# Mutating a helical minibinder against a gluconate 2-dehydrogenase subunit 3 family protein

How can a small helical protein cover a largely nonpolar surface while also satisfying the charged side chains scattered across it? That was the problem posed by this site on a bacterial gluconate 2-dehydrogenase subunit 3 family protein. The binder was a 68-residue, three-helix design. All structures here were predicted by computation, and every effect was judged from the modelled interface, not measured.

Target sequence: MDRRDLLRAVGAAAAFTMLPSTAEAAWASLAAAPNAGLQLLSATDAATLGALADTWFPRTDTPSATDVGVVAWIDVVVNEYYSDAERKQFNDGLAAIDALVQSGAVPMPAYSPASNAALFDVLEKKPRSDMAARGYWRLKGLVVHGYFTSERVQKEVLKNEIMPGRYVGDAPHIVPTR

Starting binder: SKISMRVGLKLMDILMDNYGEKSVKEIFQKLINYLEEVLENQSDKLSEEEKEIIKMVREFFKFLKKKA

Structure prediction before any mutation:
């Protein structure tokens, strides 16, 4: 099993650690209050997260991360399931990533596909103790978790390929490259 | 419940903390160890259905570890 298969397998298994109702809890909050808007994320932060998430899961013959609503899902998770300390770490990590981008360490425009490719190379080479790197890996975990628990991915990409007690069948078409 | 969401979030944290730095087998062992700790130390906070799902995921990770 290579590292992309590991990411997909654990992301898919995260959907199964929850009861169907709990796997859907953050998604159900969004469905129950469709006009509530974002609770934690500013519009600027939401746009940044969307651009980063769509670099991991771009639109192809499968939906992108933003097509399935991962940014709003992250807003619910960070707002309702994180402790105050975890919310601070999330916000500090995002700010550290933005400071790196604004420092000129990566190509402009900020958060373009070319900028994000270079940014990911930089962040993945940093030690895990670096604030921007910690933010990057936490964000990637959140995006993977939300993507593979979304209804569209479950129906359109996985098509019940993940079975309790066993992980077999055709692999999803799209797996994160990094 | 909130504990099931916390378990899912923690599995992803363990994966991401070790992704690219530990072997696939080591990562699965860390995931298994965490689920065993949850079953041992937090069982009174879990419904019987939640416990069965967590046991099922633990066995899935053991299967994947064996394949790795």
């Amino acid at each position: 099993m290579d590292r992309r298969d590991l990411l997909r397998a654990v992301g898919a298994a995260a959907a199964f650690t929850m009861l169907p109702s709990t796997a859907e809890a953050a998604w159900a909050s969004l469905a129950a209050a469709p006009n509530a808007g974002l609770q934690l994320l500013s519009a600027t932060d939401a746009a940044t997260l969307g651009a980063l998430a769509d670099t991991w899961f771009p639109r192809t013959d499968t939906p992108s991360a933003t097509d399935v609503g991962v940014v709003a899902w992250i807003d619910v998770v960070v707002n309702e399931y994180y402790s105050d300390a975890e919310r601070k770490q999330f916000n500090d990590g995002l700010a550290a990533i933005d400071a790196l981008v604004q420092s000129g360490a990566v190509p402009m425009p900020a958060y373009s596909p070319a900028s994000n490719a270079a940014l990911f190379d930089v962040l993945e080479k940093k030690p895990r103790s670096d604030m921007a790197a910690r933010g990057y890996w936490r964000l990637k975990g959140l995006v993977v978790h939300g993507y593979f628990t979304s209804e569209r991915v479950q129906k359109e990409v996985l098509k019940n390929e993940i079975m309790p007690g066993r992980y077999v069948g055709d692999a999803p078409h799209i797996v994160p490259t990094r | 419940s909130k504990i099931s969401m916390r378990v899912g979030l923690k599995l992803m944290d363990i994966l991401m903390d070790n992704y690219g730095e530990k072997s696939v087998k080591e990562i699965f062992q860390k995931l298994i160890n965490y689920l065993e700790e949850v079953l041992e130390n937090q069982s009174d906070k879990l419904s019987e259905e939640e416990k069965e799902i967590i046991k099922m995921v633990r066995e899935f990770f053991k299967f994947l570890k064996k394949k790795a």

In the starting model, the binder's first helix laid Met5, Leu9, Met12, Leu15 and Met16 against the target. Binder Arg6 and Glu21 formed salt bridges with target Glu86 and Arg128, respectively. Each variant was compared with the parent sequence, meaning the best design at that point.

## S4H, L15W, F28V and F61L

The variant carrying S4H, L15W, F28V and F61L ranked far worse than the starting sequence. Binder Leu15 had rested against target Leu6, Leu7 and Val10, and binder Phe28 against target Met1 and Leu6; the other two positions only grazed the target. Tryptophan may have crowded this patch while valine left a gap, but the variant could not be placed reliably.

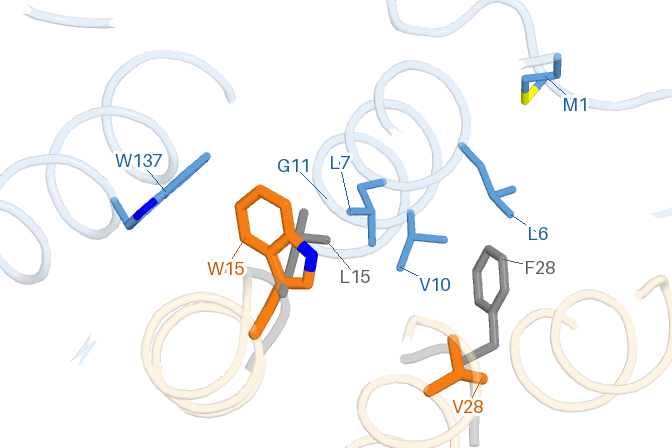
L15W and F28V near target Met1, Leu6, Leu7 and Val10, with old side chains gray, new ones orange and target residues blue. Only one of the repeated predictions is pictured each time, with dashes for its possible hydrogen bonds; the discussion ignores those that don't recur across predictions.

## L9Y, E21L, L31M and L64I

With L9Y, E21L, L31M and L64I, predicted affinity decreased sharply. Binder Leu9 had contacted target Val77 and Tyr82, where tyrosine might have been too bulky, and leucine at binder position 21 could not keep the salt bridge to target Arg128. The other mutations were conservative. No dependable binding geometry emerged to distinguish these explanations.

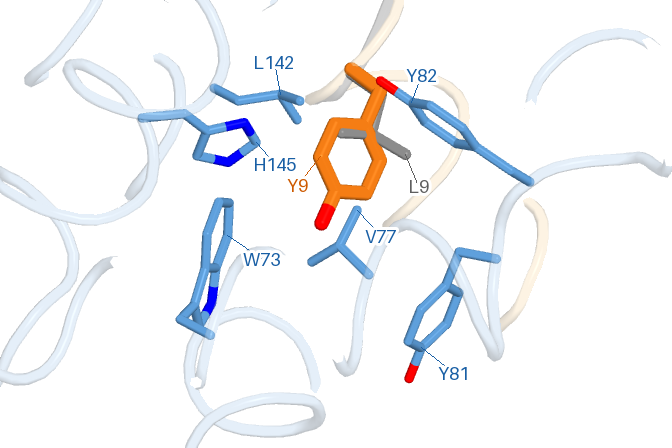
L9Y, overlaid on the parent pose, near target Trp73, Val77, Tyr81 and Tyr82.

## L9V and I27F

The predicted effect of L9V and I27F was negative. Valine shortened the binder side chain that met target Val77 and Tyr82, while phenylalanine enlarged the one on helix 2 that met target Leu6. The new pose was uncertain, but because both mutations stayed nonpolar, shape seemed the likelier problem.

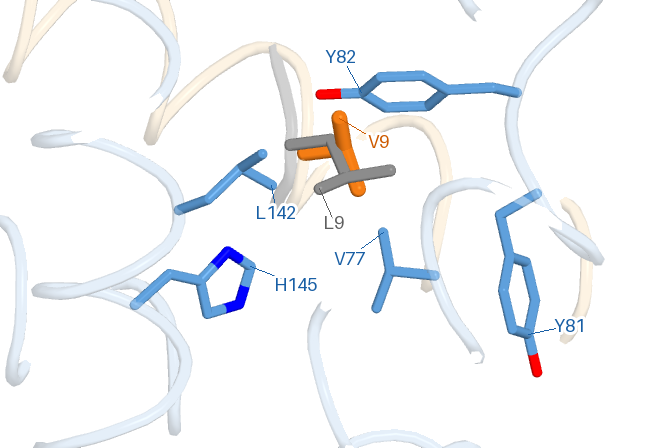
L9V, overlaid on the parent pose, beside target Val77, Tyr82 and His145.

## D13E, E49H and I53V

Predicted affinity was lower with D13E, E49H and I53V. On binder helix 3, Ile53 had touched target Thr17 and Met18. Binder Asp13 had only brushed target Arg138, and binder Glu49 had no persistent partner. Without a trustworthy model of the variant, the cause remained open.

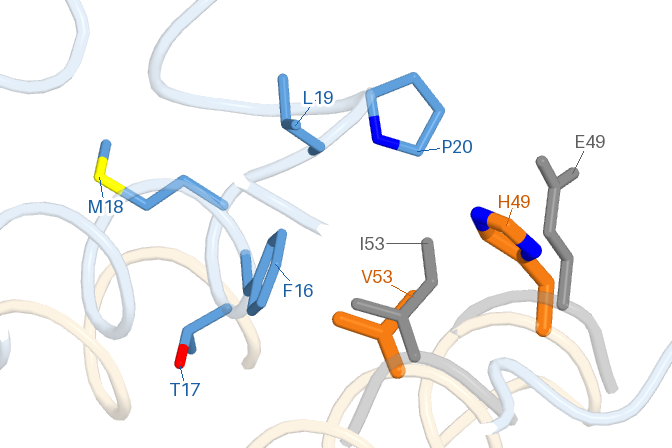
I53V and E49H beside the target segment from Phe16 to Pro20.

## M5L, L9N, D13E and D17N

Together, M5L, L9N, D13E and D17N were predicted to destabilize the complex strongly. Binder Met5 had lain against target Tyr81, while the two aspartates made only marginal contact. Replacing binder Leu9 with asparagine may have been costly, since burying an amide beside target Val77 and Tyr82 would strip it of water. The variant's placement was too uncertain to confirm this.

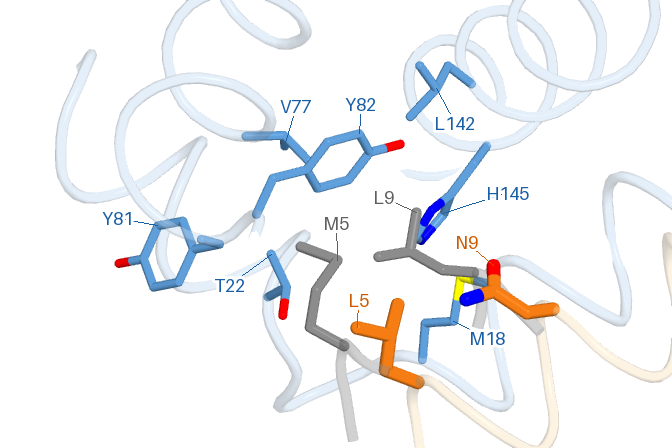
M5L and L9N near target Val77, Tyr81 and Tyr82.

## G8I and Y19P

G8I with Y19P ranked far worse. In the loop after binder helix 1, Tyr19 had hydrogen-bonded to the backbone of target Arg3 and used its own backbone to bond to target Arg128. It also contacted target Leu6, Leu7 and Trp137. Proline could have distorted this loop, and isoleucine could have crowded the space between binder Gly8 and target His145. No reliable pose was obtained.

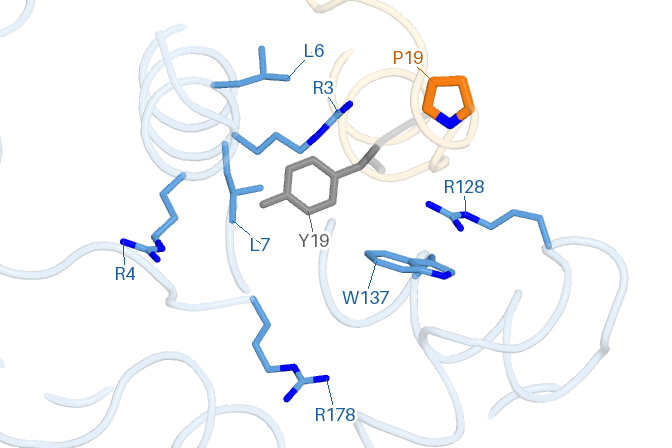
Y19P, overlaid on the parent pose, among target Arg3, Leu7, Arg128 and Trp137.

## L15V and Y19L

With L15V and Y19L, predicted affinity increased, and this variant became the parent sequence. Binder Val15 still touched target Val10 but no longer reached Leu6 or Leu7. Binder Leu19 gave up the hydrogen bond to target Arg3, yet kept the backbone bond to target Arg128 and the contact with Trp137. Elsewhere, binder Asp17 gained a salt bridge to target Arg138. The smaller side chains may have let the end of helix 1 settle into a position that allowed this charge pairing, though neither mutation was tested alone.

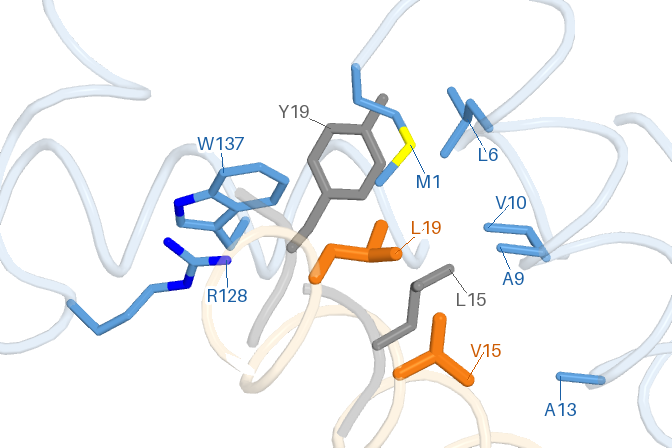
Y19L and L15V near target Val10, Arg128 and Trp137.

## S4A and L11F

S4A and L11F had a large negative predicted effect. In the new parent sequence, binder Leu11 contacted target Thr17, and binder Ser4 lightly touched target Thr22. The pair removed a hydroxyl from helix 1 and added an aromatic ring, but the resulting model was too uncertain to show which mattered.

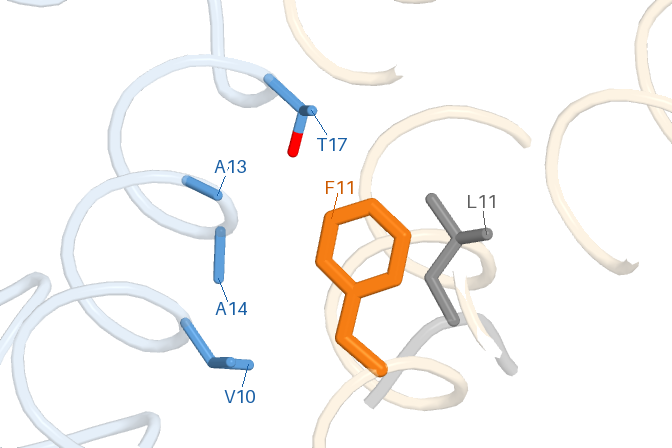
L11F beside target Val10, Ala13, Ala14 and Thr17.

## M5G and F28N

Predicted affinity was much lower for M5G with F28N. Binder Met5 had leaned on target Thr22 and Tyr81, whereas binder Phe28 had no lasting contact in this parent. Glycine removes a side chain and favors helices poorly, and asparagine may have disturbed the binder's own nonpolar packing. The variant had no well-defined placement.

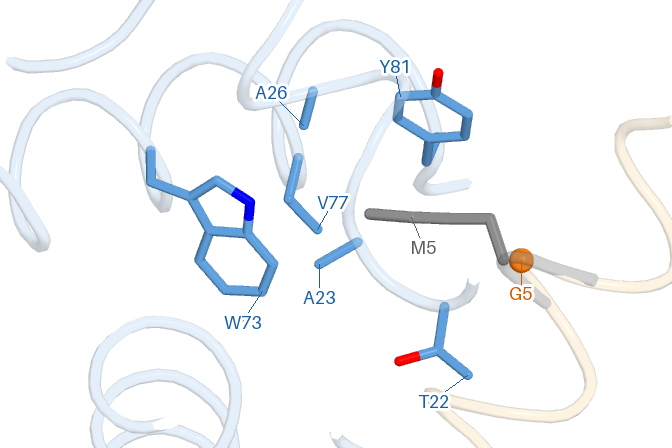
M5G, overlaid on the parent pose, near target Thr22, Trp73, Val77 and Tyr81.

## M12F, D13N and M56R

The combination of M12F, D13N and M56R ranked far worse. Binder Met12 had fitted among target Val10, Gly141 and His145, and binder Asp13 now formed a salt bridge with target Arg138; binder Met56 had no regular partner. No convincing pose emerged, but a rigid ring may not have fitted where flexible methionine did, and asparagine lacked the charge for the bridge.

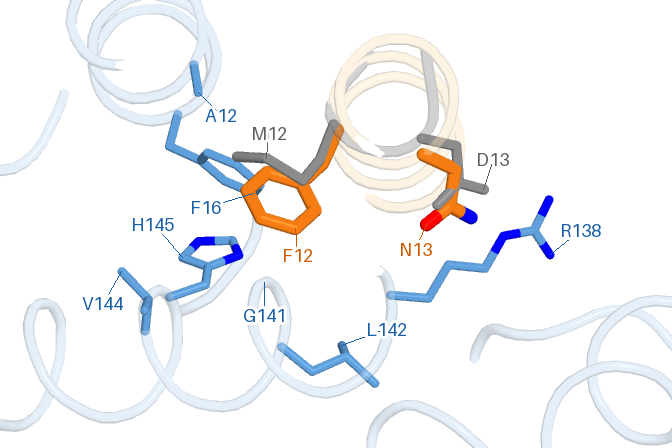
M12F and D13N near target Arg138, Gly141, Val144 and His145.

## I3F, D13P, V15L and F63K

I3F, D13P, V15L and F63K were predicted to destabilize the complex greatly. Binder positions 3 and 63 had little or no target contact, and V15L restored the starting residue beside target Val10. Although the pose was unresolved, proline was a plausible cause: it removed the charge facing target Arg138 and would interrupt the backbone hydrogen bonding of binder helix 1.

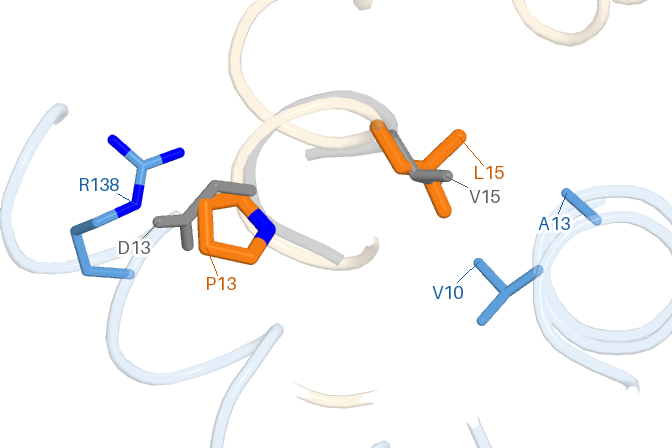
V15L and D13P, overlaid on the parent pose, near target Val10, Ala13 and Arg138.

## V24A, I54Y and F60Y

The predicted effect of V24A, I54Y and F60Y was positive, and all three were carried forward. Binder Tyr54 reached target Thr17, where isoleucine had made no consistent contact. The ring at binder position 60 moved from target Phe16 and Ile174 to Pro164, and binder Ala24 just brushed target Met1. Meanwhile, binder Met16 lost contact with target Val144. The tyrosines may have seated helix 3 more favorably, but the individual contributions were not separated.

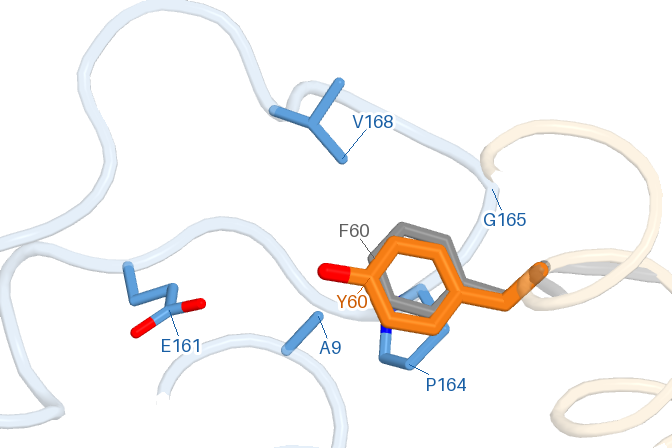
F60Y, with the old binder overlaid on the new pose, near target Ala9, Glu161 and Pro164.

## S4E, F28L, Y60F and F63N

Predicted affinity decreased steeply with S4E, F28L, Y60F and F63N. Binder Glu4 gained a hydrogen bond to target Thr22, and binder Phe60 traded target Pro164 for Ala9, Ala13, Ile162 and Met163. Binder Leu28 kept target Leu6 but lost Met1, while binder position 63 stayed out of contact.

Away from the mutations, binder Met5 lost target Val77, and binder Asp13 lost its salt bridge to target Arg138. Local gains appeared to have come at the expense of established helix 1 interactions.

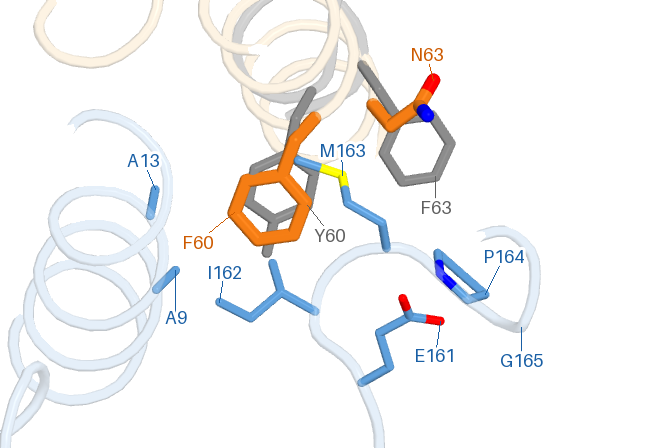
Y60F and F63N with target Ala9, Ala13, Ile162, Met163 and Pro164.

## I53L and L64F

The I53L and L64F variant ranked far worse. Binder Ile53 had sat against target Phe16 and Leu19, and binder Leu64 had skimmed target Met1 and Ala9. Both replacements were nonpolar, yet no reliable pose remained. The old contacts did not explain so large an effect.

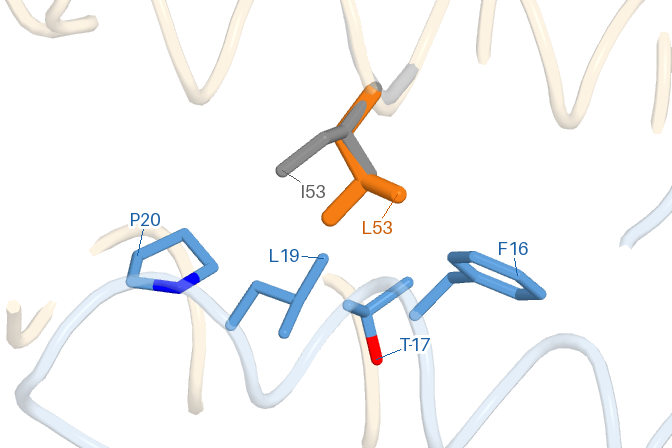
I53L, overlaid on the parent pose, beside target Phe16, Thr17, Leu19 and Pro20.

## L11F, Q42N, I53V and F63K

Predicted affinity was higher with L11F, Q42N, I53V and F63K, which entered the parent sequence. Binder Leu11 had only grazed target Thr17, whereas its replacement spread across target Val10, Ala13 and Thr17, small side chains that can leave room for a ring. Binder position 53 shifted from target Phe16 and Leu19 to Pro20; positions 42 and 63 remained without steady partners. Binder Ser4 gained a hydrogen bond to the backbone of target Thr17, and binder Leu9 and Glu49 picked up target Tyr82 and Pro20, respectively.

L11F, I53V and F63K had each appeared in variants that ranked worse, so accompanying mutations or the parent background evidently mattered. For instance, L11F had earlier been paired with S4A, which removed the serine now bonded to the target.

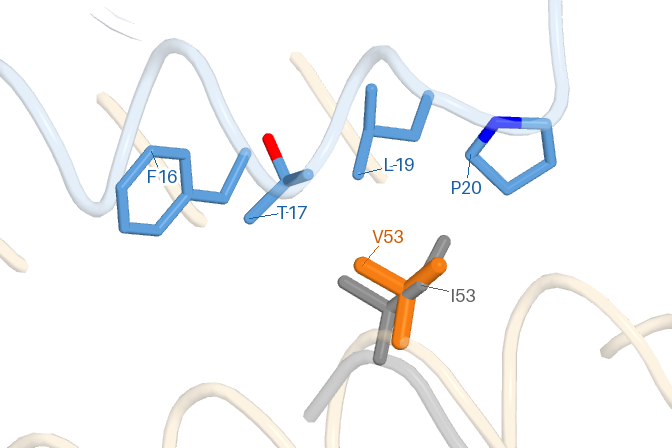
I53V beside target Phe16, Thr17, Leu19 and Pro20.

## L9D, E49Q and E50A

L9D, E49Q and E50A had a strongly negative predicted effect. Binder Leu9 had nestled among target Val77, Tyr82 and His145, and both binder glutamates had touched target Pro20. The variant could not be positioned with confidence, but burying a carboxylate in the leucine's largely nonpolar site was a likely penalty.

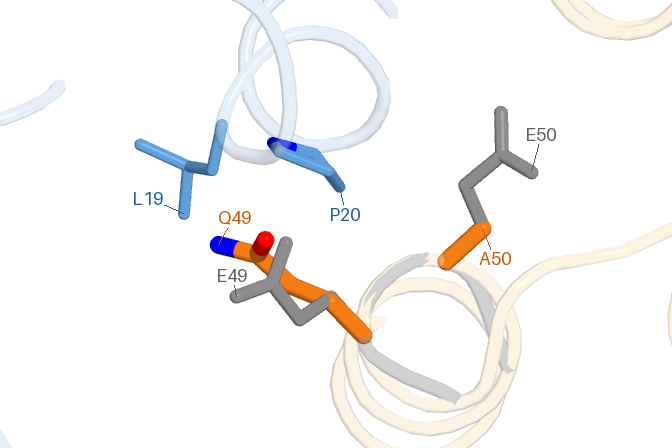
E49Q and E50A, overlaid on the parent pose, near target Leu19 and Pro20.

## G8L, M12E, D17R and Y60L

With G8L, M12E, D17R and Y60L, predicted affinity was far lower. Glutamate put a charge where binder Met12 had met target Val10, Gly141, Val144 and His145, and D17R reversed the charge facing target Arg138. G8L added bulk near target Ala14, while Y60L removed the ring touching target Ala9. Any of these could have contributed, and the new geometry was undetermined.

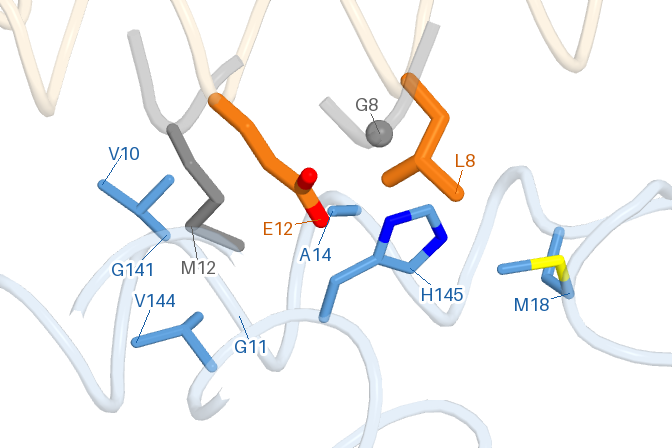
M12E and G8L near target Val10, Ala14, Gly141, Val144 and His145.

## The resulting sequence

The best design carried L11F, L15V, Y19L, V24A, Q42N, I53V, I54Y, F60Y and F63K. It ranked far better than the start, and its interface was predicted with confidence.

Final binder: SKISMRVGLKFMDIVMDNLGEKSAKEIFQKLINYLEEVLENNSDKLSEEEKEVYKMVREYFKKLKKKA

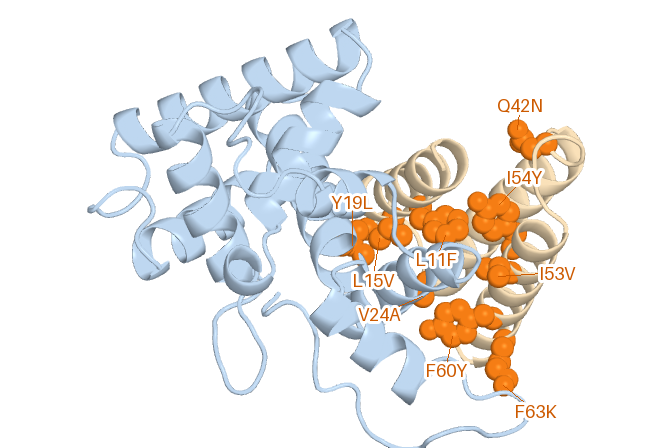
The whole final complex, with the target pale blue, the binder pale orange and the side chains that differ from the start as orange spheres.

## What the predictions favored

The predictions favored an interface carried by nonpolar side chains on binder helix 1. Binder Met5 and Leu9 covered the region around target Val77, Tyr81 and Tyr82, while the flexible binder Met12 and Met16 lay along the target helix from Trp137 to His145. An aromatic ring at binder position 11 and a compact valine at 15 suited the surface around target Val10.

Polar interactions bordered this core. Binder Asp13 and Asp17 paired with target Arg138, and binder Glu21 and the backbone of Leu19 engaged target Arg128. Binder Arg6 paired with target Glu86, and binder Ser4 bonded to the backbone of target Thr17. On the other helices, binder Ile27 and Phe28 covered target Leu6, a small binder Val53 met target Pro20, and binder Tyr54 and Tyr60 reached target Thr17 and Ala9.

The predictions argued against polar or charged residues at binder positions 9 and 12, loss of the acids facing the target arginines, and proline in helix 1 or the following loop. Every variant that replaced binder Met5, Leu9, Met12, Asp13 or Phe28 ranked worse, even when the replacement was chemically similar. Because mutations always came in groups, these were patterns rather than isolated effects, but they favored preserving both the shape of the nonpolar face and the charges around it.